# Shaping a nanobody against a putative pre-16S rRNA nuclease

An asparagine on one strand of the target, a putative pre-16S rRNA nuclease, was the landmark of this site: the starting nanobody hydrogen-bonded to it through both side chain and backbone. All structures and binding outcomes here were computed, not measured.

Target sequence: MSRILAIDYGKKRTGVAVTDVLQIIANGLTTVPTHQLLDFILKYVEKEPVERIIVGHPKQMNNQESENMRNIVPFVNQLRKKIPDIPVEFVDERFTSVLAHQAMLDGGLKKKDRQNKALVDEISATIILQSYLESKKYI

Starting nanobody: EVQLVESGGGLVQPGGSLTLSCAASGFDFILYNMAWYRQAPGKKRELVAFINIIGSTKYMDSVKGRFTISRDNAKNSVYLQMNSLRAEDTAVYYCAASKFGSPDFSWGQGTLVTVSS

The two are predicted to dock like this:
Amino acid sequence: MSRILAIDYGKKRTGVAVTDVLQIIANGLTTVPTHQLLDFILKYVEKEPVERIIVGHPKQMNNQESENMRNIVPFVNQLRKKIPDIPVEFVDERFTSVLAHQAMLDGGLKKKDRQNKALVDEISATIILQSYLESKKYI
Amino acid sequence: EVQLVESGGGLVQPGGSLTLSCAASGFDFILYNMAWYRQAPGKKRELVAFINIIGSTKYMDSVKGRFTISRDNAKNSVYLQMNSLRAEDTAVYYCAASKFGSPDFSWGQGTLVTVSS
């Protein structure tokens, strides 16, 4: 058992979260400029044991692909070619940014922290990862 | 500097309950993940319960349904409610804090919980 990496892919910025090696705790890792994301992941998996990468996949209510998917699919194809031994899996992440903001309010985070885009992106990626870990309990 | 002070440990009978408290200071508590770990004599320190900065929780399997972690950001405190205690829960319990995004924990000094007839 080793780490699971989660990404909340965005046009300009991508939030990244990761588990511990026992896959119990999900935590934010970093936010990177999206154009640097592939290099970041390649360097990270060289240094840390990663068994799976999960990518947020927004679905529209009528099953049309979002505009963001035009960018995500080529990125995932490149990632699979570069590290074919690590599975890359899509998960439903609709509303994770909204959920992240609401959770920050409910947790009492101050306005300056709620306006910190990197923190929001990392929390969104953490929510994606937490949801994935919970779903494993039923499989 | 991160300071964590545990309290509430003691001797309790099997089936009993106990509440551990951890008072935190020296850091912006709201931006830290919090956890309880325990260590029995001759055993490795193990995670008992975890609560992140947005209130999401995780528990080790052996304590699920019996233990509850919570945090009070206004009081800079984290709690562990322990119910239906068993002899195997006997350990020194440690409060731990990790800034969100950091893998490293800071540790308290620990509080002893003994479950015995």

Numbering runs sequentially along each chain, without an antibody scheme. The asparagine, target N27, lay near a loop carrying I24 and I25 and a helix presenting L119, I123, Q130 and E134. Each variant was built on the best design so far, the template.

## S102G

Relative to the starting template, S102G made the nanobody a poorer predicted binder and was dropped. In CDR3, S102 had bonded to target N27 through its backbone, and the variant could not be placed reliably. Glycine retains those backbone atoms, so added loop flexibility may have been the cost.

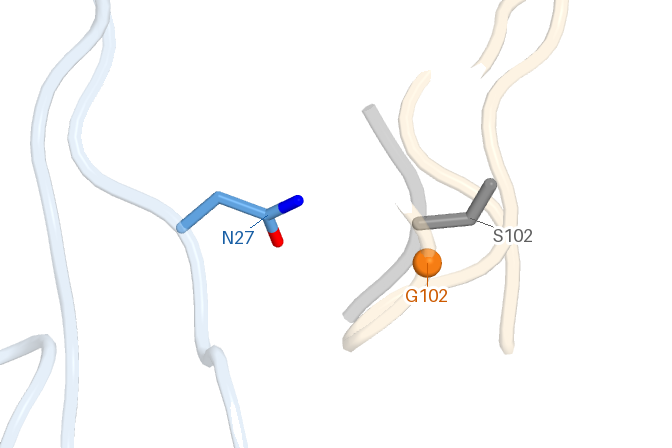
S102G beside target N27, with the old side chain gray, the new residue orange and the target blue. The close-ups each come from a single predicted structure, whose polar contacts are dashed; the text follows the consensus of the predictions, so the two can differ.

## N33L, K58R and F100H

For the variant combining N33L, K58R and F100H, modelled binding was weaker than the template's, and it was set aside. Binder N33 had hydrogen-bonded to target N27, K58 had paired with target E134, and F100 had rested against target G28, L119, E122 and I123. No dependable complex emerged, and no single change could be blamed.

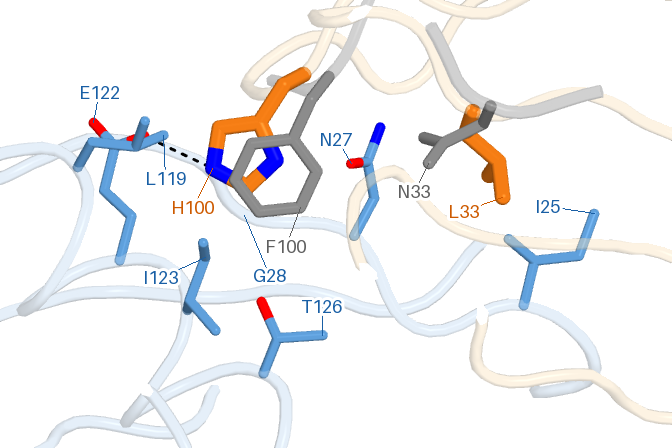
F100H and N33L among target residues including N27, L119, E122 and I123.

## I53M

In the I53M variant, predicted recognition of the target was poorer, so isoleucine stayed. This CDR2 residue had leaned on target I123. The new binding mode was uncertain, but flexible methionine may fill that space less well than a branched side chain.

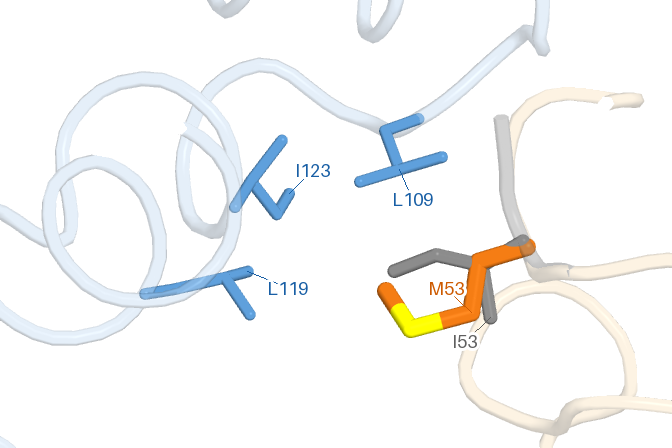
I53M laid onto the earlier design's pose, with target L109, L119 and I123.

## S98A

S98A made the nanobody a better predicted binder and gave a new template. Neither residue at this CDR3 position touched the target consistently, so the contacts did not explain the gain.

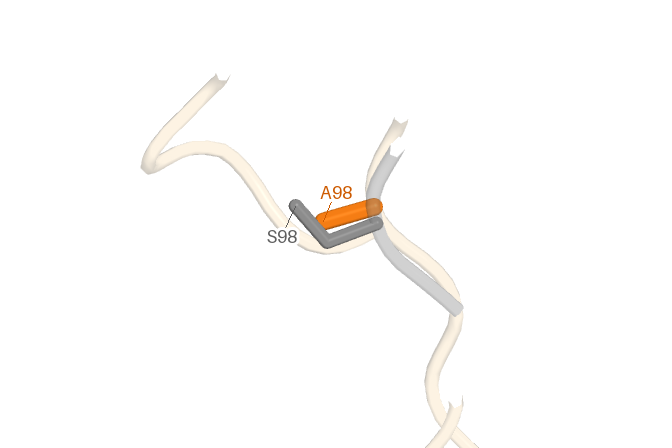
S98A, with no target residue near enough to draw.

## F50V

The F50V variant's computed binding was far weaker than the template's, and it was discarded. F50, in CDR2, had lain against target I25, and with valine the model found no convincing arrangement. Valine was probably too short to cover that hydrophobic loop residue as the ring had.

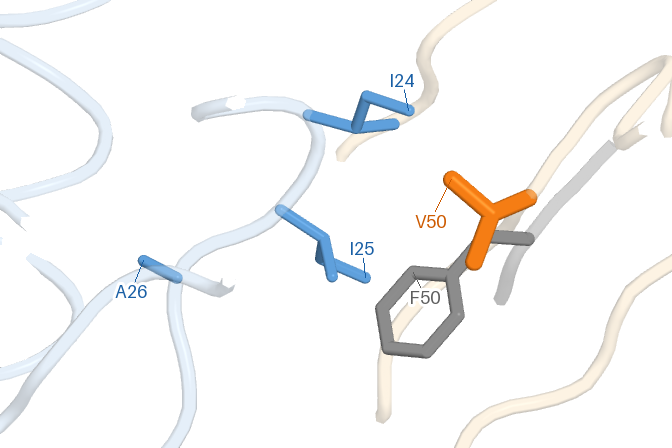
F50V with target I24, I25 and A26.

## P103S

With P103S, predicted recognition was essentially intact, and the template stood. The CDR3 proline had only grazed target N27, and serine made no lasting contact, suggesting that the proline ring contributed little.

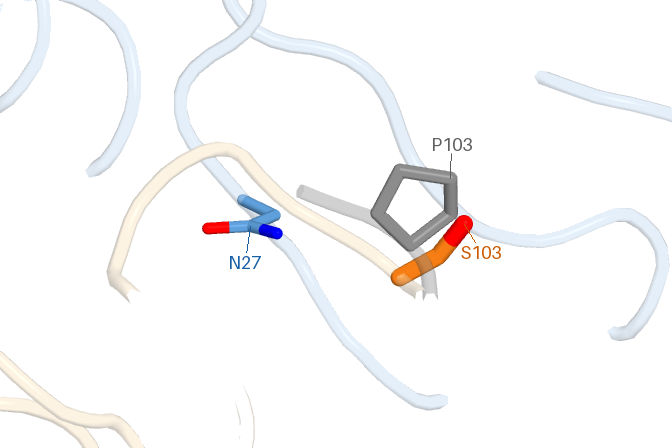
P103S near target N27.

## K58R

K58R alone made the nanobody a better binder in the model and was kept. The CDR2 lysine's salt bridge to target E134 gave way to arginine hydrogen bonds with the backbone of target Q23 and I24, plus packing against target I24, Q130 and L133. The broad guanidinium group plausibly suited the loop's carbonyls. Elsewhere, binder L31 gained contact with target L109, and binder S56 traded its hydrogen bond to target Q130 for packing.

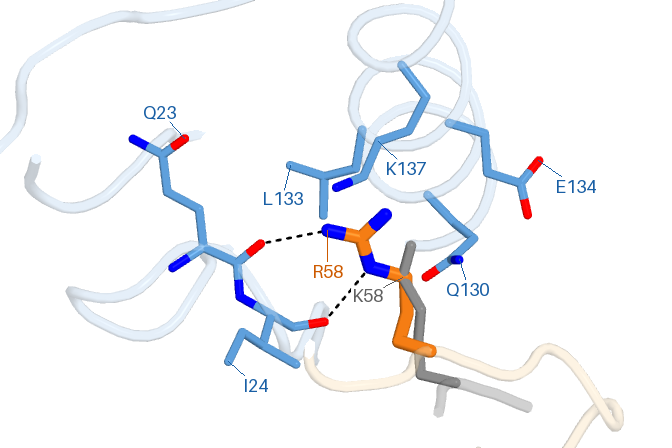
K58R with target Q23, I24, Q130, L133, E134 and K137.

## I30T

The I30T variant's predicted binding was stronger than the template's, and it was carried forward. Both side chains at this CDR1 position sat against target L109, so the contacts left the gain unexplained. Threonine may have preserved the fit while exposing less hydrophobic surface.

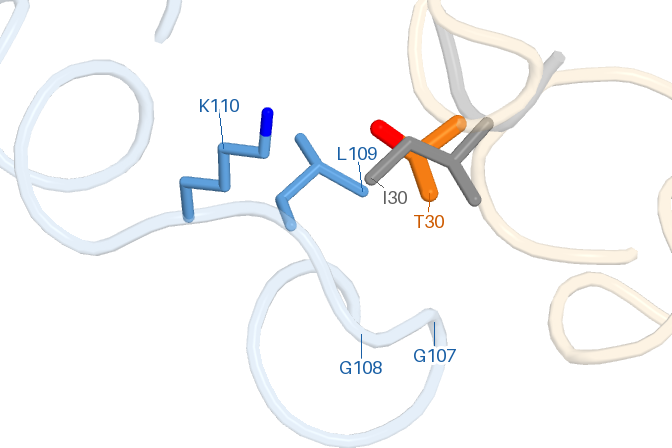
I30T beside target G107, G108, L109 and K110.

## L31F

In the L31F variant, modelled recognition was much poorer, and leucine remained. L31, in CDR1, had nestled against target L109 and D113, whereas the variant had no trustworthy placement. A rigid ring may have been too bulky there.

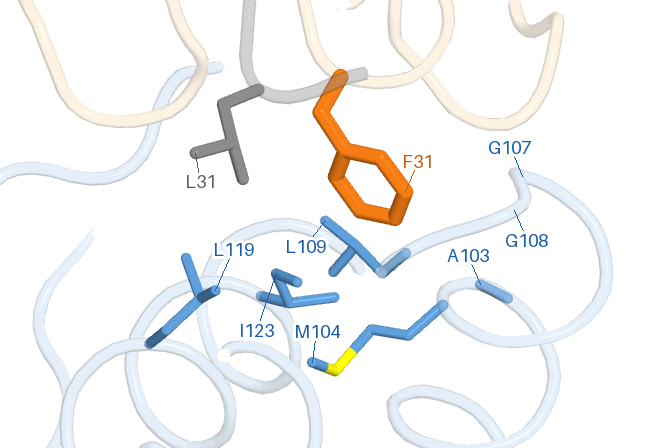
L31F among target residues including M104, L109, L119 and I123.

## G101R

Relative to the template, G101R made a poorer predicted binder and was not kept. The CDR3 arginine retained the backbone bond to target N27, added packing against target G28 and L29, and formed a salt bridge with target E122. However, binder F100 lost touch with target T126, and binder R58 came near the like-charged target K137. Those shifts, or strain from replacing glycine, may have outweighed the additions.

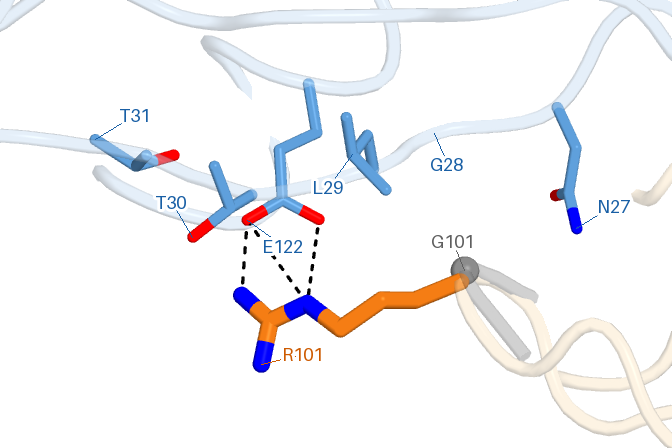
G101R with target N27, G28, L29, T30, T31 and E122.

## T30G

Computed binding of the T30G variant was weaker than the template's, so threonine stayed. Its packing against target L109 dwindled to a glancing touch with glycine. Together with I30T, this suggested that a modest side chain suited the position best.

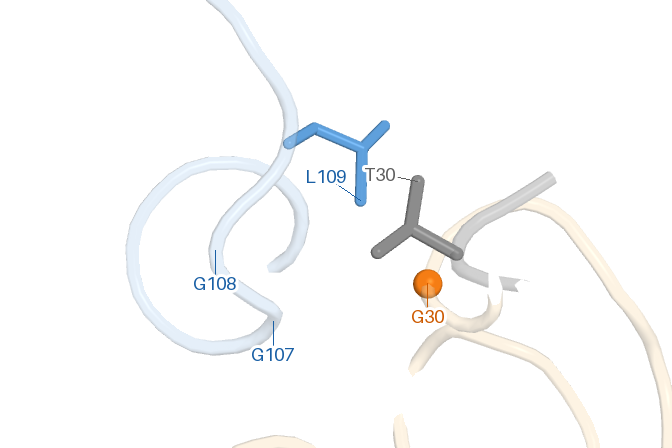
T30G beside target G107, G108 and L109.

## L31N, N52R and F100H

With L31N, N52R and F100H together, predicted recognition was far poorer, and the template was unchanged. Binder L31 had contacted target L109 and D113, N52 had brushed target T126, and F100 had covered target G28, L119, E122, I123 and T126. The variant's orientation was unresolved. Lost hydrophobic packing was a plausible cause, but so was the bulky arginine.

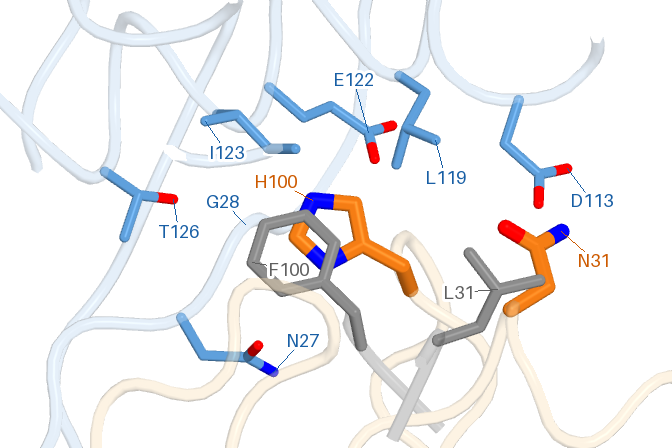
F100H and L31N among target residues including D113, L119, I123 and T126.

## G101L

G101L made the nanobody a much poorer predicted binder and was rejected. Glycine's backbone had bonded to target N27, and the leucine variant could not be positioned with confidence. Since arginine had also lost ground, the loop probably needed glycine's small size or backbone freedom.

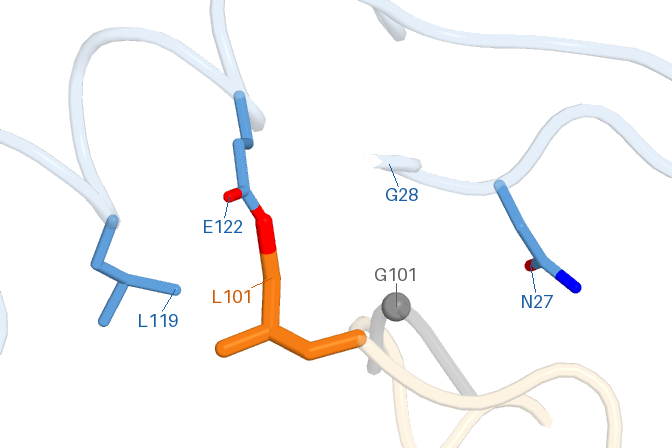
G101L with target N27, G28, L119 and E122.

## G55R, P103E and F105W

For the variant carrying G55R, P103E and F105W, modelled binding was stronger, and it became the template. In CDR2, R55 reached target G107, where glycine had made no steady contact. In CDR3, E103 replaced proline's light touch on target N27 with a salt bridge to target R3, while W105 only skimmed target I25, against which phenylalanine had packed.

Binder N52 also gained a hydrogen bond to target Q130, and binder I53 and I54 picked up target L109 and M104, respectively. Binder T30 and L31 released target L109, and binder S56 stopped packing against target Q130. The new charge pair may have helped, but the credit could not be divided.

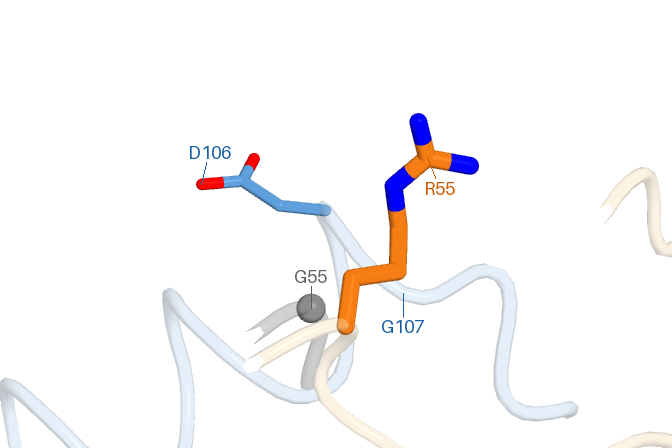
G55R beside target D106 and G107.

## R58K

In the R58K variant, predicted recognition was about the same, and arginine was retained. In this template R58 bonded to the target's I24 backbone, packed against its I24 and L133, and paired with its E134, close to its K137. Lysine kept only the salt bridge but avoided that like charge, perhaps an even trade. Arginine's earlier advantage apparently depended on the surrounding design.

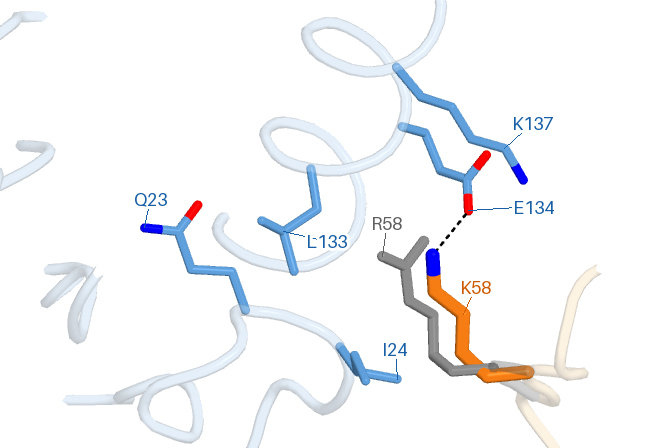
R58K with target Q23, I24, L133, E134 and K137.

## N52S

N52S made a roughly equivalent predicted binder and was not adopted. Serine lost the hydrogen bond from this CDR2 position to target Q130. Binder I54 and R55 let go of target M104 and G107, but binder T30 and L31 regained target L109, T30 also met target G108, and binder K64 no longer lay near target K137. These shifts may have cancelled out.

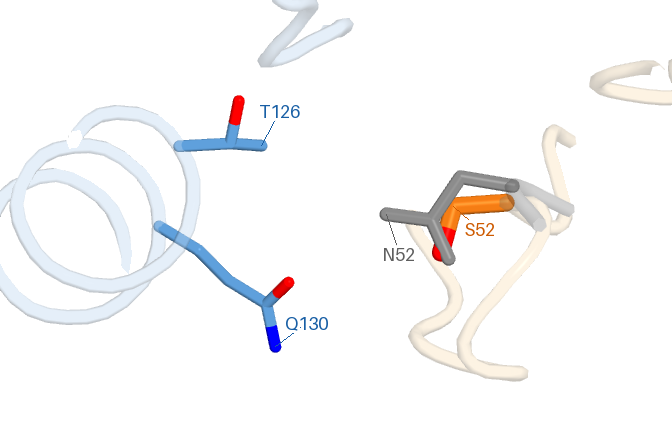
N52S near target T126 and Q130.

## The resulting design

The best design carried I30T, G55R, K58R, S98A, P103E and F105W. It was predicted to bind far better than the start, with a confidently modelled interface.

Final nanobody: EVQLVESGGGLVQPGGSLTLSCAASGFDFTLYNMAWYRQAPGKKRELVAFINIIRSTRYMDSVKGRFTISRDNAKNSVYLQMNSLRAEDTAVYYCAAAKFGSEDWSWGQGTLVTVSS

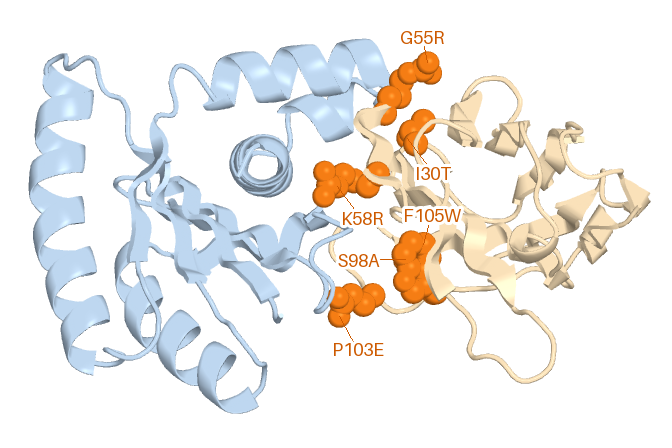
The final complex, with the target pale blue, the binder pale orange and side chains that differ from the start as orange spheres.

## What this target wants

The predictions favored a closely fitted hydrophobic centre: binder F50 over target I25, binder F100 against target L119 and I123, and binder I53 and I54 around target I123. The case for F100 rested on its contacts and on combined changes, and I54 was never varied. In CDR1, leucine at 31 and threonine at 30 fared best.

Around that centre, they favored holding target N27 with binder N33 and the backbone of G101 and S102, and placing a positive side chain at binder 58 near target E134. Alanine was preferred at binder 98, and R55, E103 and W105 were supported only as a set. Binder 52 and 103 tolerated serine.

The changes to avoid in the binder, by these predictions, were shrinking F50, putting a ring at 31 or methionine at 53, introducing glycine at 30 or 102, and placing a large side chain at 101, even one that added contacts.